The surface this binder covers on the gas vesicle protein GvpFL, from bacteria, is a mixed one. It has greasy helix faces rich in leucine, valine and alanine, a strand edge open to backbone pairing, a tryptophan and a tyrosine close by, and scattered arginines and glutamates that can take salt bridges. The binder is an 83-residue minibinder. Every structure and outcome below was computed by a structure prediction model, not measured, so whether any of these designs really binds is unknown.

Target sequence: MTTATYLYCLVRSARAPSLRGAPAGLPGAAPPRTIDAGGGLWLVAADAPLDRYGEKPIERGLQDLAWVSSVAVPHEAVVEHLAKIGTVVPMKLLTLFRSDERALEHVARQRKRIDRLLERIEGREEWGIRVLLDEVAALRRAREEAQTVAAGAPGAAFLLRKKKEHDAAREAIEHARDRADELFELLAAKADDARRRPPPPGEVGKRVLLDAAFLLPRRKARAFQAAVRASAKKLSGRDYQLTLSGPWPAYTFVADTEPK
Starting binder: MKIFRLKDIVIIITEDEDGFKVIEVRDLKIKSPFNKKFYLENNSNNPIDVYIILLKQLLTKEDRKILEKAFDKIEEYIKEKSK

A model of the two together, with the target as the first chain:
Amino acid sequence: MTTATYLYCLVRSARAPSLRGAPAGLPGAAPPRTIDAGGGLWLVAADAPLDRYGEKPIERGLQDLAWVSSVAVPHEAVVEHLAKIGTVVPMKLLTLFRSDERALEHVARQRKRIDRLLERIEGREEWGIRVLLDEVAALRRAREEAQTVAAGAPGAAFLLRKKKEHDAAREAIEHARDRADELFELLAAKADDARRRPPPPGEVGKRVLLDAAFLLPRRKARAFQAAVRASAKKLSGRDYQLTLSGPWPAYTFVADTEPK
Amino acid sequence: MKIFRLKDIVIIITEDEDGFKVIEVRDLKIKSPFNKKFYLENNSNNPIDVYIILLKQLLTKEDRKILEKAFDKIEEYIKEKSK
């Protein structure tokens, strides 16, 4: 059976990180194992069969939510186990190398960058924020308010009314975007690092106003959550949807190191 | 409390004392605890939509595009059948 090296994460630890009690990892793959990268850095990897985890099986599996879940859950479980032991640079799902040597070469080429990332993320965790606007409802409300104001005007001002409705709709979106930007700045001030992420594909009738990640020390997590809850109260209205997710390993803040 | 099952994956939604929705994802084949928490201010989210957001977090940009194309079409079909 032809195998590849599946990489879960990198771990800074003075000794080989213990895999006692670690989750089994990907279905059909060998149990997780460590590879010494030198200088207190370890790869946590497994032999993964290519007939299950090669390029074509992955392409088919990514179209099946149950398949993706069967990979994602054990991958994250392994990464979170190691995060209890040392500082972890998590790999994205389905990070494969032809061999252990290739994985070590990849790490060696980026070693200084990885070491700087480890210093930045030590003792920290990632939290995600997503803000959506129910655009259909927000635009309808804005047009209805503009229409009511224009209806008090004398005479046949149909074209003026239509222009004011259009302007009000556009301004409602800009106002919502400004609120989301204010939220980002408020939360960024409470974190050690913050990054906006590329807008995800839109859902019908909903506009993504913000998608962001925040890196903060573990002991600040409760205060950060409280700030998010307070901000959600200020955004109180049927048109906004705020999602807070976490705690995560620092996936967003190490993303430049992913192969592929 | 809402529970949604996707084969061996169970998604459990509860509410904490502050009114936030808490989402727990569990794999029935894996006995070790694995919990990922979302805190949602709104109670209208479909559990599958929230779980897809979680999965996108873990994927590369290229792999995420494949998933998004597949599920955009499925979500459209489900919405049409739910009318």
């Amino acid at each position: 059976m032809t195998t590849a090296t599946y990489l879960y994460c990198l771990v800074r630890s003075a000794r080989a990180p213990s895999l006692r009690g670690a989750p089994a990892g990907l279905p059909g793959a060998a149990p997780p194992r460590t590879i010494d990268a030198g200088g207190g850095l370890w790869l946590v990897a497994a032999d993964a069969p290519l007939d299950r985890y090669g390029e074509k099986p992955i392409e088919r599996g990514l179209q099946d939510l149950a398949w993706v879940s069967s990979v994602a859950v054990p991958h994250e479980a392994v990464v979170e186990h190691l995060a209890k032991i040392g500082t972890v640079v998590p790999m994205k799902l389905l990070t494969l190398f032809r061999s252990d040597e290739r994985a070590l070469e990849h790490v060696a080429r980026q070693r200084k960058r990885i070491d700087r990332l480890l210093e930045r993320i030590e003792g920290r965790e990632e939290w995600g924020i997503r803000v959506l606007l129910d655009e259909v409802a927000a635009l309808r409300r804005a047009r209805e308010e503009a229409q009511t104001v224009a209806a008090g005007a004398p005479g046949a001002a149909f074209l003026l009314r239509k222009k004011k409705e259009h302007d009000a709709a556009r301004e409602a979106i800009e106002h919502a975007r400004d609120r989301a930007d204010e939220l980002f700045e408020l939360l960024a001030a409470k974190a050690d690092d913050a990054r906006r992420r590329p807008p995800p594909p839109g859902e019908v009738g909903k506009r993504v106003l913000l998608d962001a990640a925040f890196l903060l020390p573990r002991r600040k997590a409760r205060a950060f959550q409280a700030a998010v809850r307070a901000s959600a109260k200020k955004l109180s209205g049927r048109d906004y949807q705020l999602t807070l997710s976490g705690p995560w390993p620092a996936y967003t803040f190490v993303a430049d190191t992913e192969p592929k | 409390m809402k529970i949604f099952r996707l084969k061996d994956i169970v998604i459990i939604i509860t509410e904490d004392e502050d009114g936030f929705k808490v989402i727990e994802v569990r794999d029935l084949k894996i006995k070790s605890p694995f919990n990922k928490k979302f805190y949602l201010e709104n109670n209208s989210n479909n559990p599958i939509d929230v779980y897809i957001i979680l999965l996108k977090q873990l994927l590369t940009k290229e792999d995420r595009k494949i998933l998004e194309k597949a599920f955009d079409k499925i979500e459209e079909y489900i919405k049409e059948k739910s009318k």

In the starting model, the binder's strand 4 met the target's strand edge, with Lys37 pairing backbone to backbone with target Gly246. Helix 1 set Leu54, Gln57 and Leu58 against target Trp248, and helix 2 rested on target Leu62 and Gln63. Each trial changed several residues of the best design so far, which I'll call the template. A set of mutations was carried forward only if it was predicted to beat that template.

The first trial combined Phe34→Leu and Lys36→Val on strand 4 with Leu54→Phe on helix 1. Predicted affinity after these mutations stood far below that of the template, which stayed as it was. Phe34 had packed against target Val73 and Glu76, and Leu54 against Trp248. Lys36 had made salt bridges to Glu76 and Glu80, and its side chain had hydrogen-bonded to the backbone of Pro247. The model gave no trustworthy pose for the variant, so its new contacts can't be read. A likely contributor is the loss of lysine's charge opposite two glutamates.

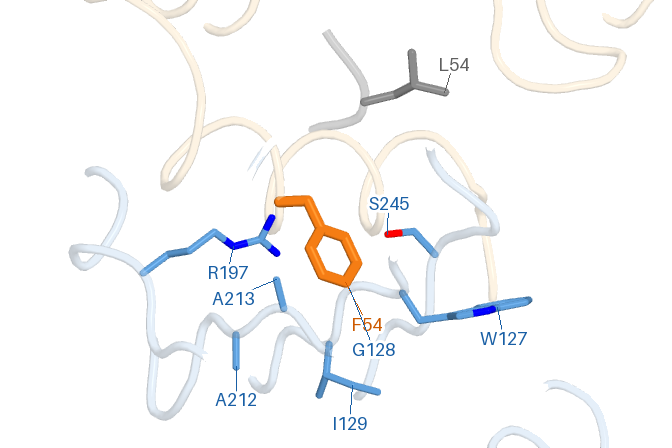
Leu54→Phe in orange over the old side chain in gray, laid onto the earlier design's pose, with target residues including Trp127, Ile129 and Arg197 in blue. These views use one predicted model apiece and draw its polar contacts as dashes; the discussion ignores those that don't recur across predictions.

The second trial changed four neighbors on strand 4: Pro33→Leu, Phe34→Ile, Asn35→Arg and Leu40→Glu. Under this set, the interface was predicted to become plainly stronger, and it became the new template. Ile34 packed on target Glu76 and Ala77, and Leu33 grazed Val73 and Ala77. Arg35 had no steady contact, and Asp18 lost its salt bridge with Arg229. Leu40 had only brushed Leu242 and Thr243, whereas Glu40 hydrogen-bonded to Gln241. That polar match may have helped, though the four mutations were never separated.

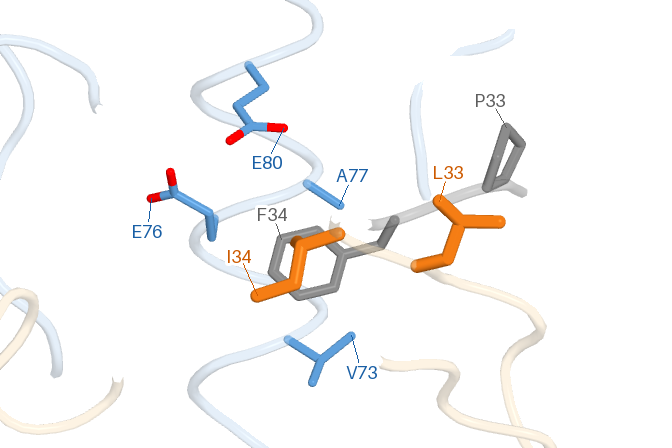
Phe34→Ile and Pro33→Leu beside target Val73, Glu76, Ala77 and Glu80.

The third trial took Tyr39→Asp on strand 4 together with Lys56→Arg and Leu58→Gln on helix 1. On the matter of this trio, predicted binding suffered badly, and the template was kept. Tyr39 had packed on target Arg229, Ala232 and Leu244 while pairing with Leu244 through the backbone, and Lys56 had only skimmed Pro200. Leu58 had sat against Ala72, Glu76, Trp248 and Tyr251. No reliable pose came back. My inference is that a polar glutamine fits that largely greasy patch less well than leucine.

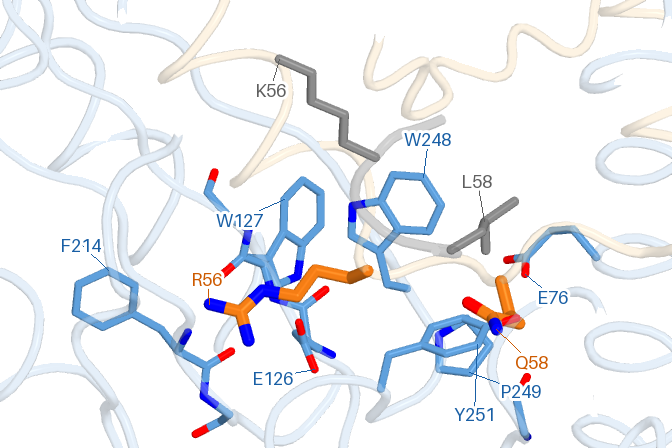
Leu58→Gln and Lys56→Arg, laid onto the earlier design's pose, with target residues including Glu76, Trp248 and Tyr251.

The fourth trial joined Ile30→Gly in a loop, Ile34→Leu and Glu40→Asn on strand 4, and Leu59→Glu in the loop after helix 1. The variant was predicted to lose a great deal of affinity for the target, so nothing was carried forward. In the template, Ile30 packed on target Pro74, Ile34 on Glu76 and Ala77, and Leu59 on Leu93, while Glu40 hydrogen-bonded to Gln241. The variant's own contacts are unknown, as its pose was unreliable. Glycine has no side chain to cover Pro74, which may be part of the cost.

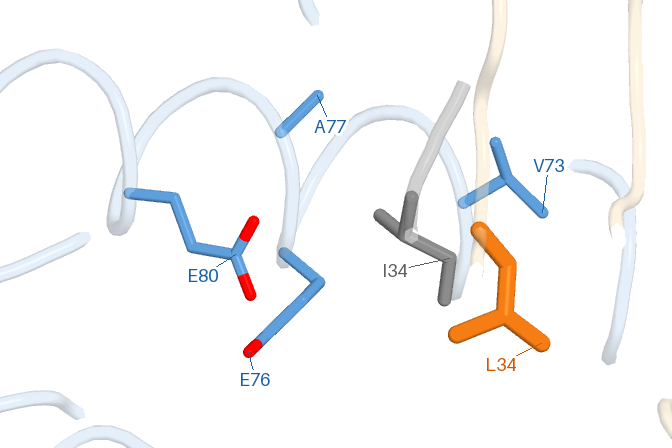
Ile34→Leu, laid onto the earlier design's pose, near target Val73, Glu76, Ala77 and Glu80.

The fifth trial used Glu40→Val on strand 4, Gln57→Phe on helix 1 and Asp63→Ala on helix 2. Predicted affinity after these mutations stood plainly below that of the template, which was retained. Val40 still touched target Gln241 but without the hydrogen bond. Phe57 packed on Gly128, Arg197, Ser245 and Trp248, yet gave up Gln57's hydrogen bonds to Glu126 and Arg197. Ala63 merely grazed Leu62. Elsewhere, Val25 lost Val73 and Tyr39 lost Leu244. The likeliest reading is that added greasy contact did not repay the lost hydrogen bonds.

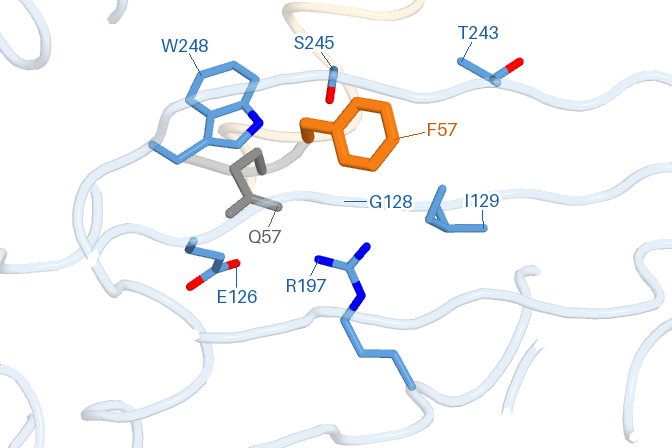
Gln57→Phe among target residues including Glu126, Arg197, Ser245 and Trp248.

The sixth trial brought in Lys7→Glu, Phe20→Tyr, Ile30→Met and Lys56→Arg. Under this set, the interface was predicted to become plainly weaker, and the template stood. Glu7 still packed on target Ala66, and Arg56 gained contact with Pro200. Tyr20 hydrogen-bonded to Arg229, but the packing Phe20 had made on Gln225 and Leu244 was gone. Met30 no longer held Pro74, and Ile9 lost Ser69. This lost packing probably outweighed the one new hydrogen bond.

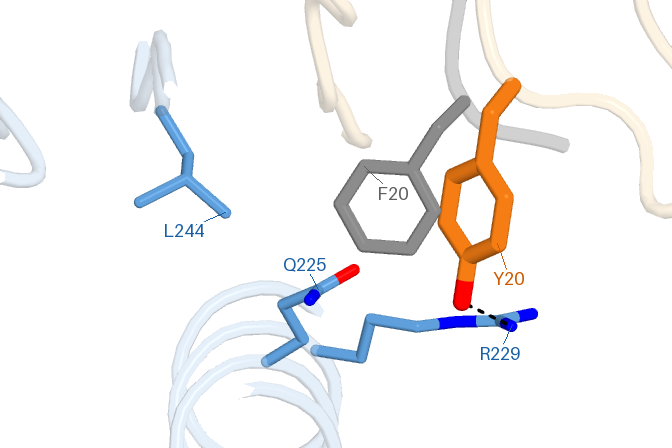
Phe20→Tyr with target Gln225, Arg229 and Leu244.

The seventh trial paired two loop mutations, Asp18→Glu and Asn42→Leu, with Leu55→Ile on helix 1. On the matter of these three, predicted binding suffered badly, and none was kept. In the template, Asp18 made a salt bridge with target Arg222 and a backbone hydrogen bond to Arg229. Asn42's side chain hydrogen-bonded to the backbone of Tyr240, and Leu55 packed on Val68. The model was not sure of any pose for the variant. Leucine at 42 cannot make that side-chain hydrogen bond, a plausible part of the loss.

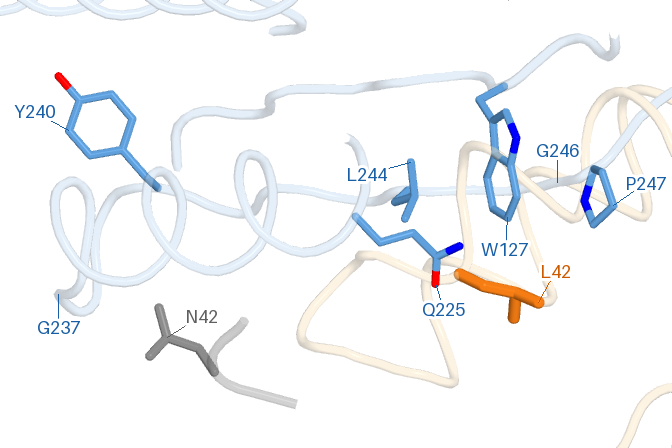
Asn42→Leu, laid onto the earlier design's pose, with target residues including Gly237, Tyr240 and Leu244.

The eighth trial put Tyr51→Phe and Gln57→Pro on helix 1 and Arg64→Asp and Phe71→Ile on helix 2. The variant was predicted to lose a great deal of affinity for the target, and the template remained. Tyr51 had packed on and hydrogen-bonded to target Ser69, and Gln57 had served Glu126, Arg197 and Trp248. Arg64 had sat near the like-charged Lys92, and Phe71 had no steady contact. The new pose was too uncertain to interpret. The prime suspect is proline, which tends to disrupt a helix when placed inside one.

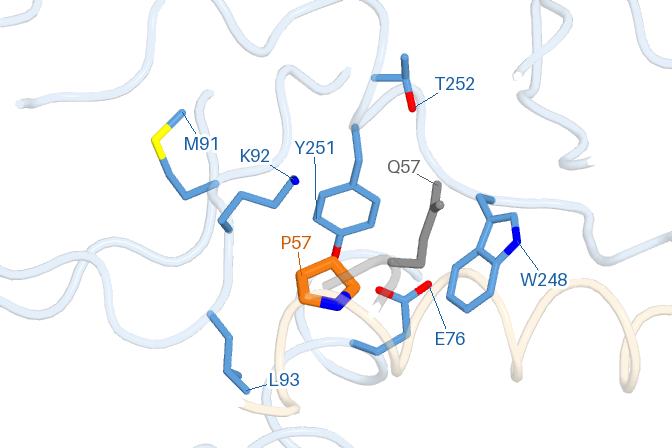
Gln57→Pro, laid onto the earlier design's pose, with target residues including Lys92, Leu93 and Trp248.

The ninth trial spread its mutations out: Val25→Ser on strand 3, Glu41→Asn in a loop, Leu54→Ile on helix 1 and Glu68→Gln on helix 2. Predicted affinity after them stood far below that of the template, which was unchanged. Val25 had packed on target Val73 and Leu54 on Trp248. Glu41 had packed on Ala232 and paired through the backbone with Leu242, and Glu68 had just touched Pro200 and Pro201. Again there was no dependable pose. Serine is smaller and more polar than valine, so it probably suits Val73 less.

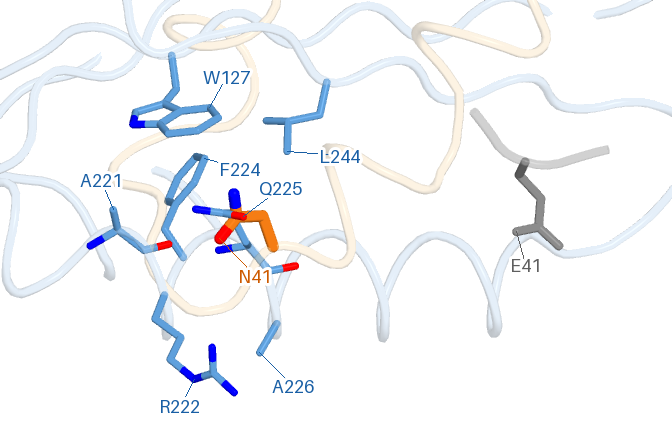
Glu41→Asn, laid onto the earlier design's pose, near target residues including Arg222, Gln225 and Leu244.

The tenth trial combined Lys7→Met in a loop, Leu55→Tyr and Gln57→Met on helix 1, and Leu67→Gln on helix 2. Under this set, the interface was predicted to become much weaker, and the template was kept. Lys7 had packed on target Ala66, Leu55 on Val68, and Leu67 had brushed Leu62. Gln57 had hydrogen-bonded to Glu126 and Arg197 while packing on Trp248. With no credible pose, the blame can't be divided. Methionine's inability to replace those hydrogen bonds is one reasonable suspect.

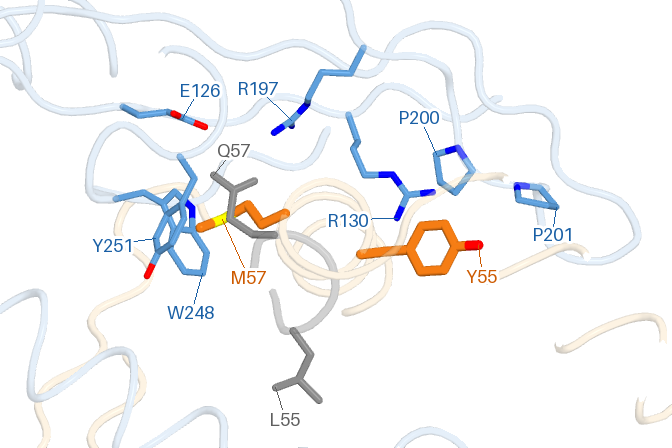
Gln57→Met and Leu55→Tyr, laid onto the earlier design's pose, with target residues including Glu126, Arg197 and Trp248.

The eleventh trial tried Asp18→Tyr, Glu40→Trp, Gln57→Phe and Leu67→Met. On the matter of this group, predicted binding suffered badly, and no mutation was adopted. The template had Asp18 in a salt bridge with target Arg222, Glu40 hydrogen-bonded to Gln241, Gln57 to Glu126 and Arg197, and Leu67 grazing Leu62. The variant's contacts could not be resolved with confidence. Three polar or charged side chains became large aromatics at once, probably at the expense of those polar links.

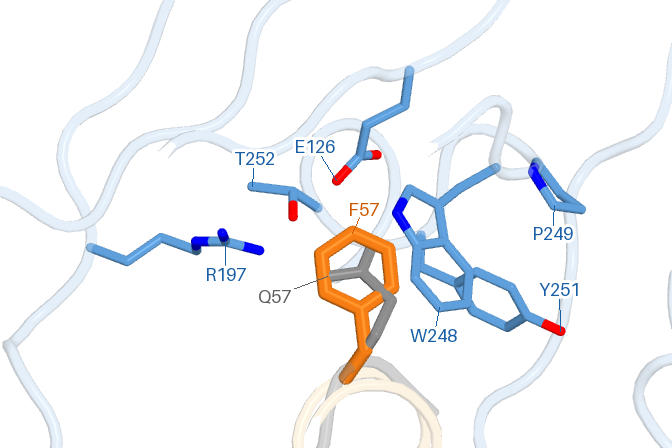
Gln57→Phe with target residues including Glu126, Arg197, Trp248 and Tyr251.

The twelfth trial changed charges on the helices: Asp49→Leu and Lys56→Arg on helix 1, and Lys61→Asp on helix 2. The variant was predicted to gain affinity for the target by a plain margin, and it became the new template. Asp49 had sat near target Glu203, a like charge, while Leu49 made no steady contact. Arg56 lay near the like-charged Arg130, and residue 61 touched nothing steadily before or after. Ile34 lost Ala77. Relief of the repulsion at Glu203 is a fair guess at the cause, but the contacts explain the gain only in part.

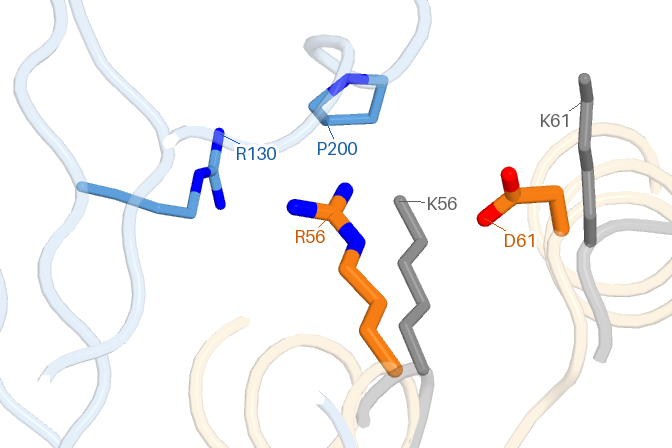
Lys56→Arg and Lys61→Asp near target Arg130 and Pro200.

The thirteenth trial stayed on helix 1 with Leu49→Ile, Tyr51→Leu and Leu58→Glu. Predicted affinity after these mutations stood far below that of the template, which was not replaced. Ile49 made no steady contact, like Leu49. Leu51 only grazed target Ser69, losing Tyr51's hydrogen bond there and its packing on Leu65. Glu58 kept the backbone pairing with Leu93 and the contact with Tyr251, but lost Ala72 and Trp248. It also came close to Glu76, where two negative charges should repel, a likely share of the damage.

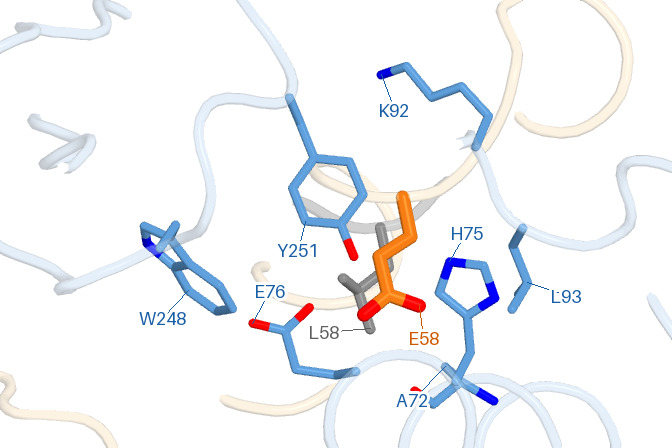
Leu58→Glu with target residues including Ala72, Glu76, Leu93 and Trp248.

The fourteenth trial made three swaps: Asn42→Ser in a loop, and Ile52→Met and Leu55→Ala on helix 1. Under this set, the interface was predicted to become plainly weaker, so the template held. Ser42 barely reached target Gln241, where Asn42's side chain had hydrogen-bonded to the backbone of Gly237. Met52 lost Leu65, and Ala55 lost Val68. Tyr51's hydrogen bond to Ser69 also vanished, despite small new contacts around Pro27, Ser70 and Pro74. Alanine is probably too short to fill leucine's place.

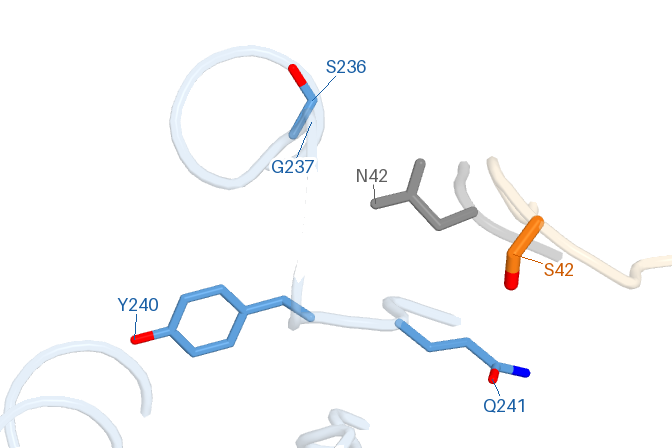
Asn42→Ser beside target Ser236, Gly237, Tyr240 and Gln241.

The fifteenth trial used Tyr51→Phe on helix 1 with Ile66→Phe and Ala70→Leu on helix 2. On the matter of this trio, predicted binding suffered badly, and the template was retained. Phe51 still packed on target Ser69 but lost Leu65 and the hydrogen bond, since phenylalanine has no hydroxyl. Phe66 held Leu62 as Ile66 had, and Leu70 added Asp64 and Leu65 to its contact with Gln63. With so much contact kept or gained, the lost hydrogen bond alone hardly accounts for so large a drop.

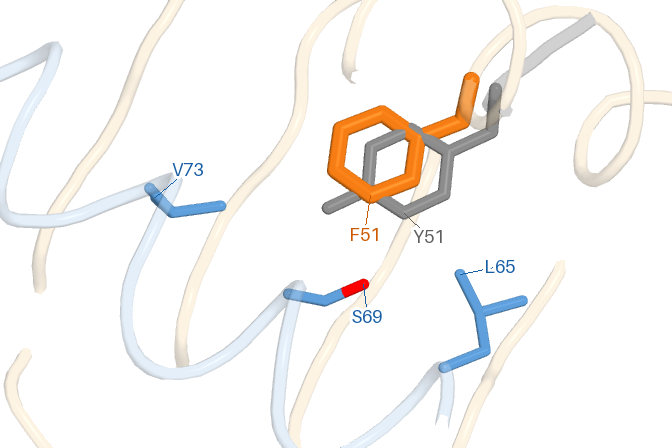
Tyr51→Phe with target Leu65, Ser69 and Val73.

The sixteenth trial combined Ile30→Val in a loop, Tyr39→Asp on strand 4 and Leu67→Phe on helix 2. The variant was predicted to gain affinity for the target by a plain margin, and it replaced the template. Val30 kept target Pro74. Asp39 kept its backbone pairing with Leu244 and formed a salt bridge with Arg229. Phe67 packed on Leu65 and Val68, where Leu67 had only grazed Leu62 and Val68. Opposite charges at Arg229 offer a sensible reason, though the three mutations arrived together.

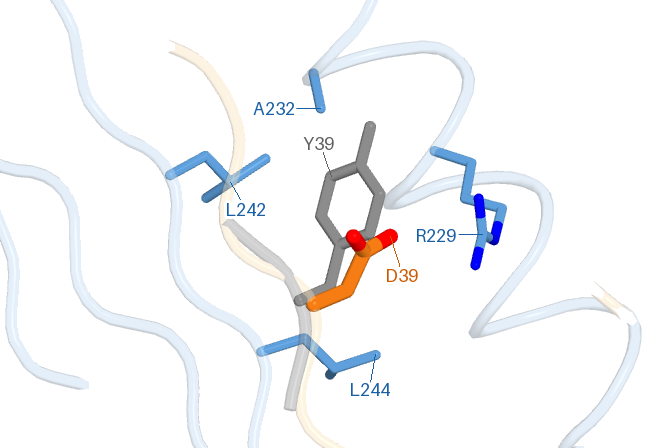
Tyr39→Asp with target Arg229, Ala232, Leu242 and Leu244.

That last variant was the best overall, predicted to bind far better than the starting design, with a confidently modelled interface.

Final binder: MKIFRLKDIVIIITEDEDGFKVIEVRDLKVKSLIRKKFDEENNSNNPILVYIILLRQLLTDEDRKIFEKAFDKIEEYIKEKSK

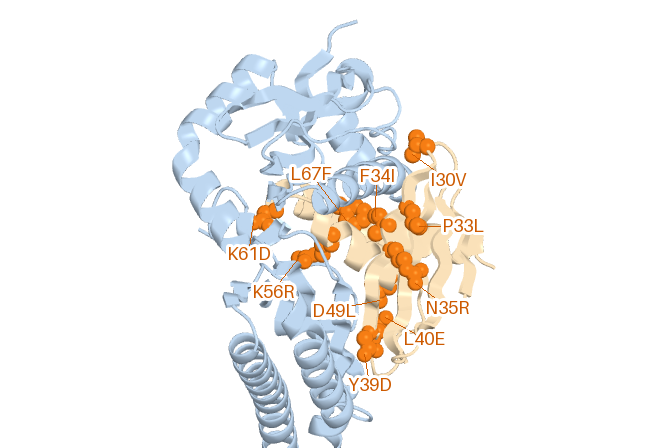
The whole final complex, target in pale blue and binder in pale orange, with side chains that differ from the start as orange spheres.

So what does this target want? The predictions favor a strand 4 that pairs with the target's edge at Leu242, Leu244 and Gly246, and carries charges matched to its surroundings: Lys36 facing Glu76 and Glu80, and Asp39 facing Arg229. Asp18 adds a salt bridge to Arg222. Glu40 suits Gln241, and its replacements by Asn, Val and Trp all sat in losing sets.

Helix 1 needs a greasy Leu58 against Trp248 and Tyr251; both polar replacements came in sets that fell far. Gln57 does double duty, hydrogen-bonding and packing on Trp248, and Phe, Met and Pro there never appeared in a winning set. The same holds for replacing Tyr51 beside Ser69, or Leu55 near Val68. Around Pro74, Ile or Val at position 30 looks better than Gly or Met, and Phe67 gives helix 2 a firmer hold on Leu65 and Val68.

Avoid acids near Glu76 or Glu203, proline inside helix 1, and trading a hydrogen bond for bulk. Arg56 is less clear-cut: it appeared in losing sets as well as a winning one, and in the final model it pairs with Asp211 while sitting near Arg130. Since no mutation was tested alone, treat all of these as leanings of the predictions, not settled rules.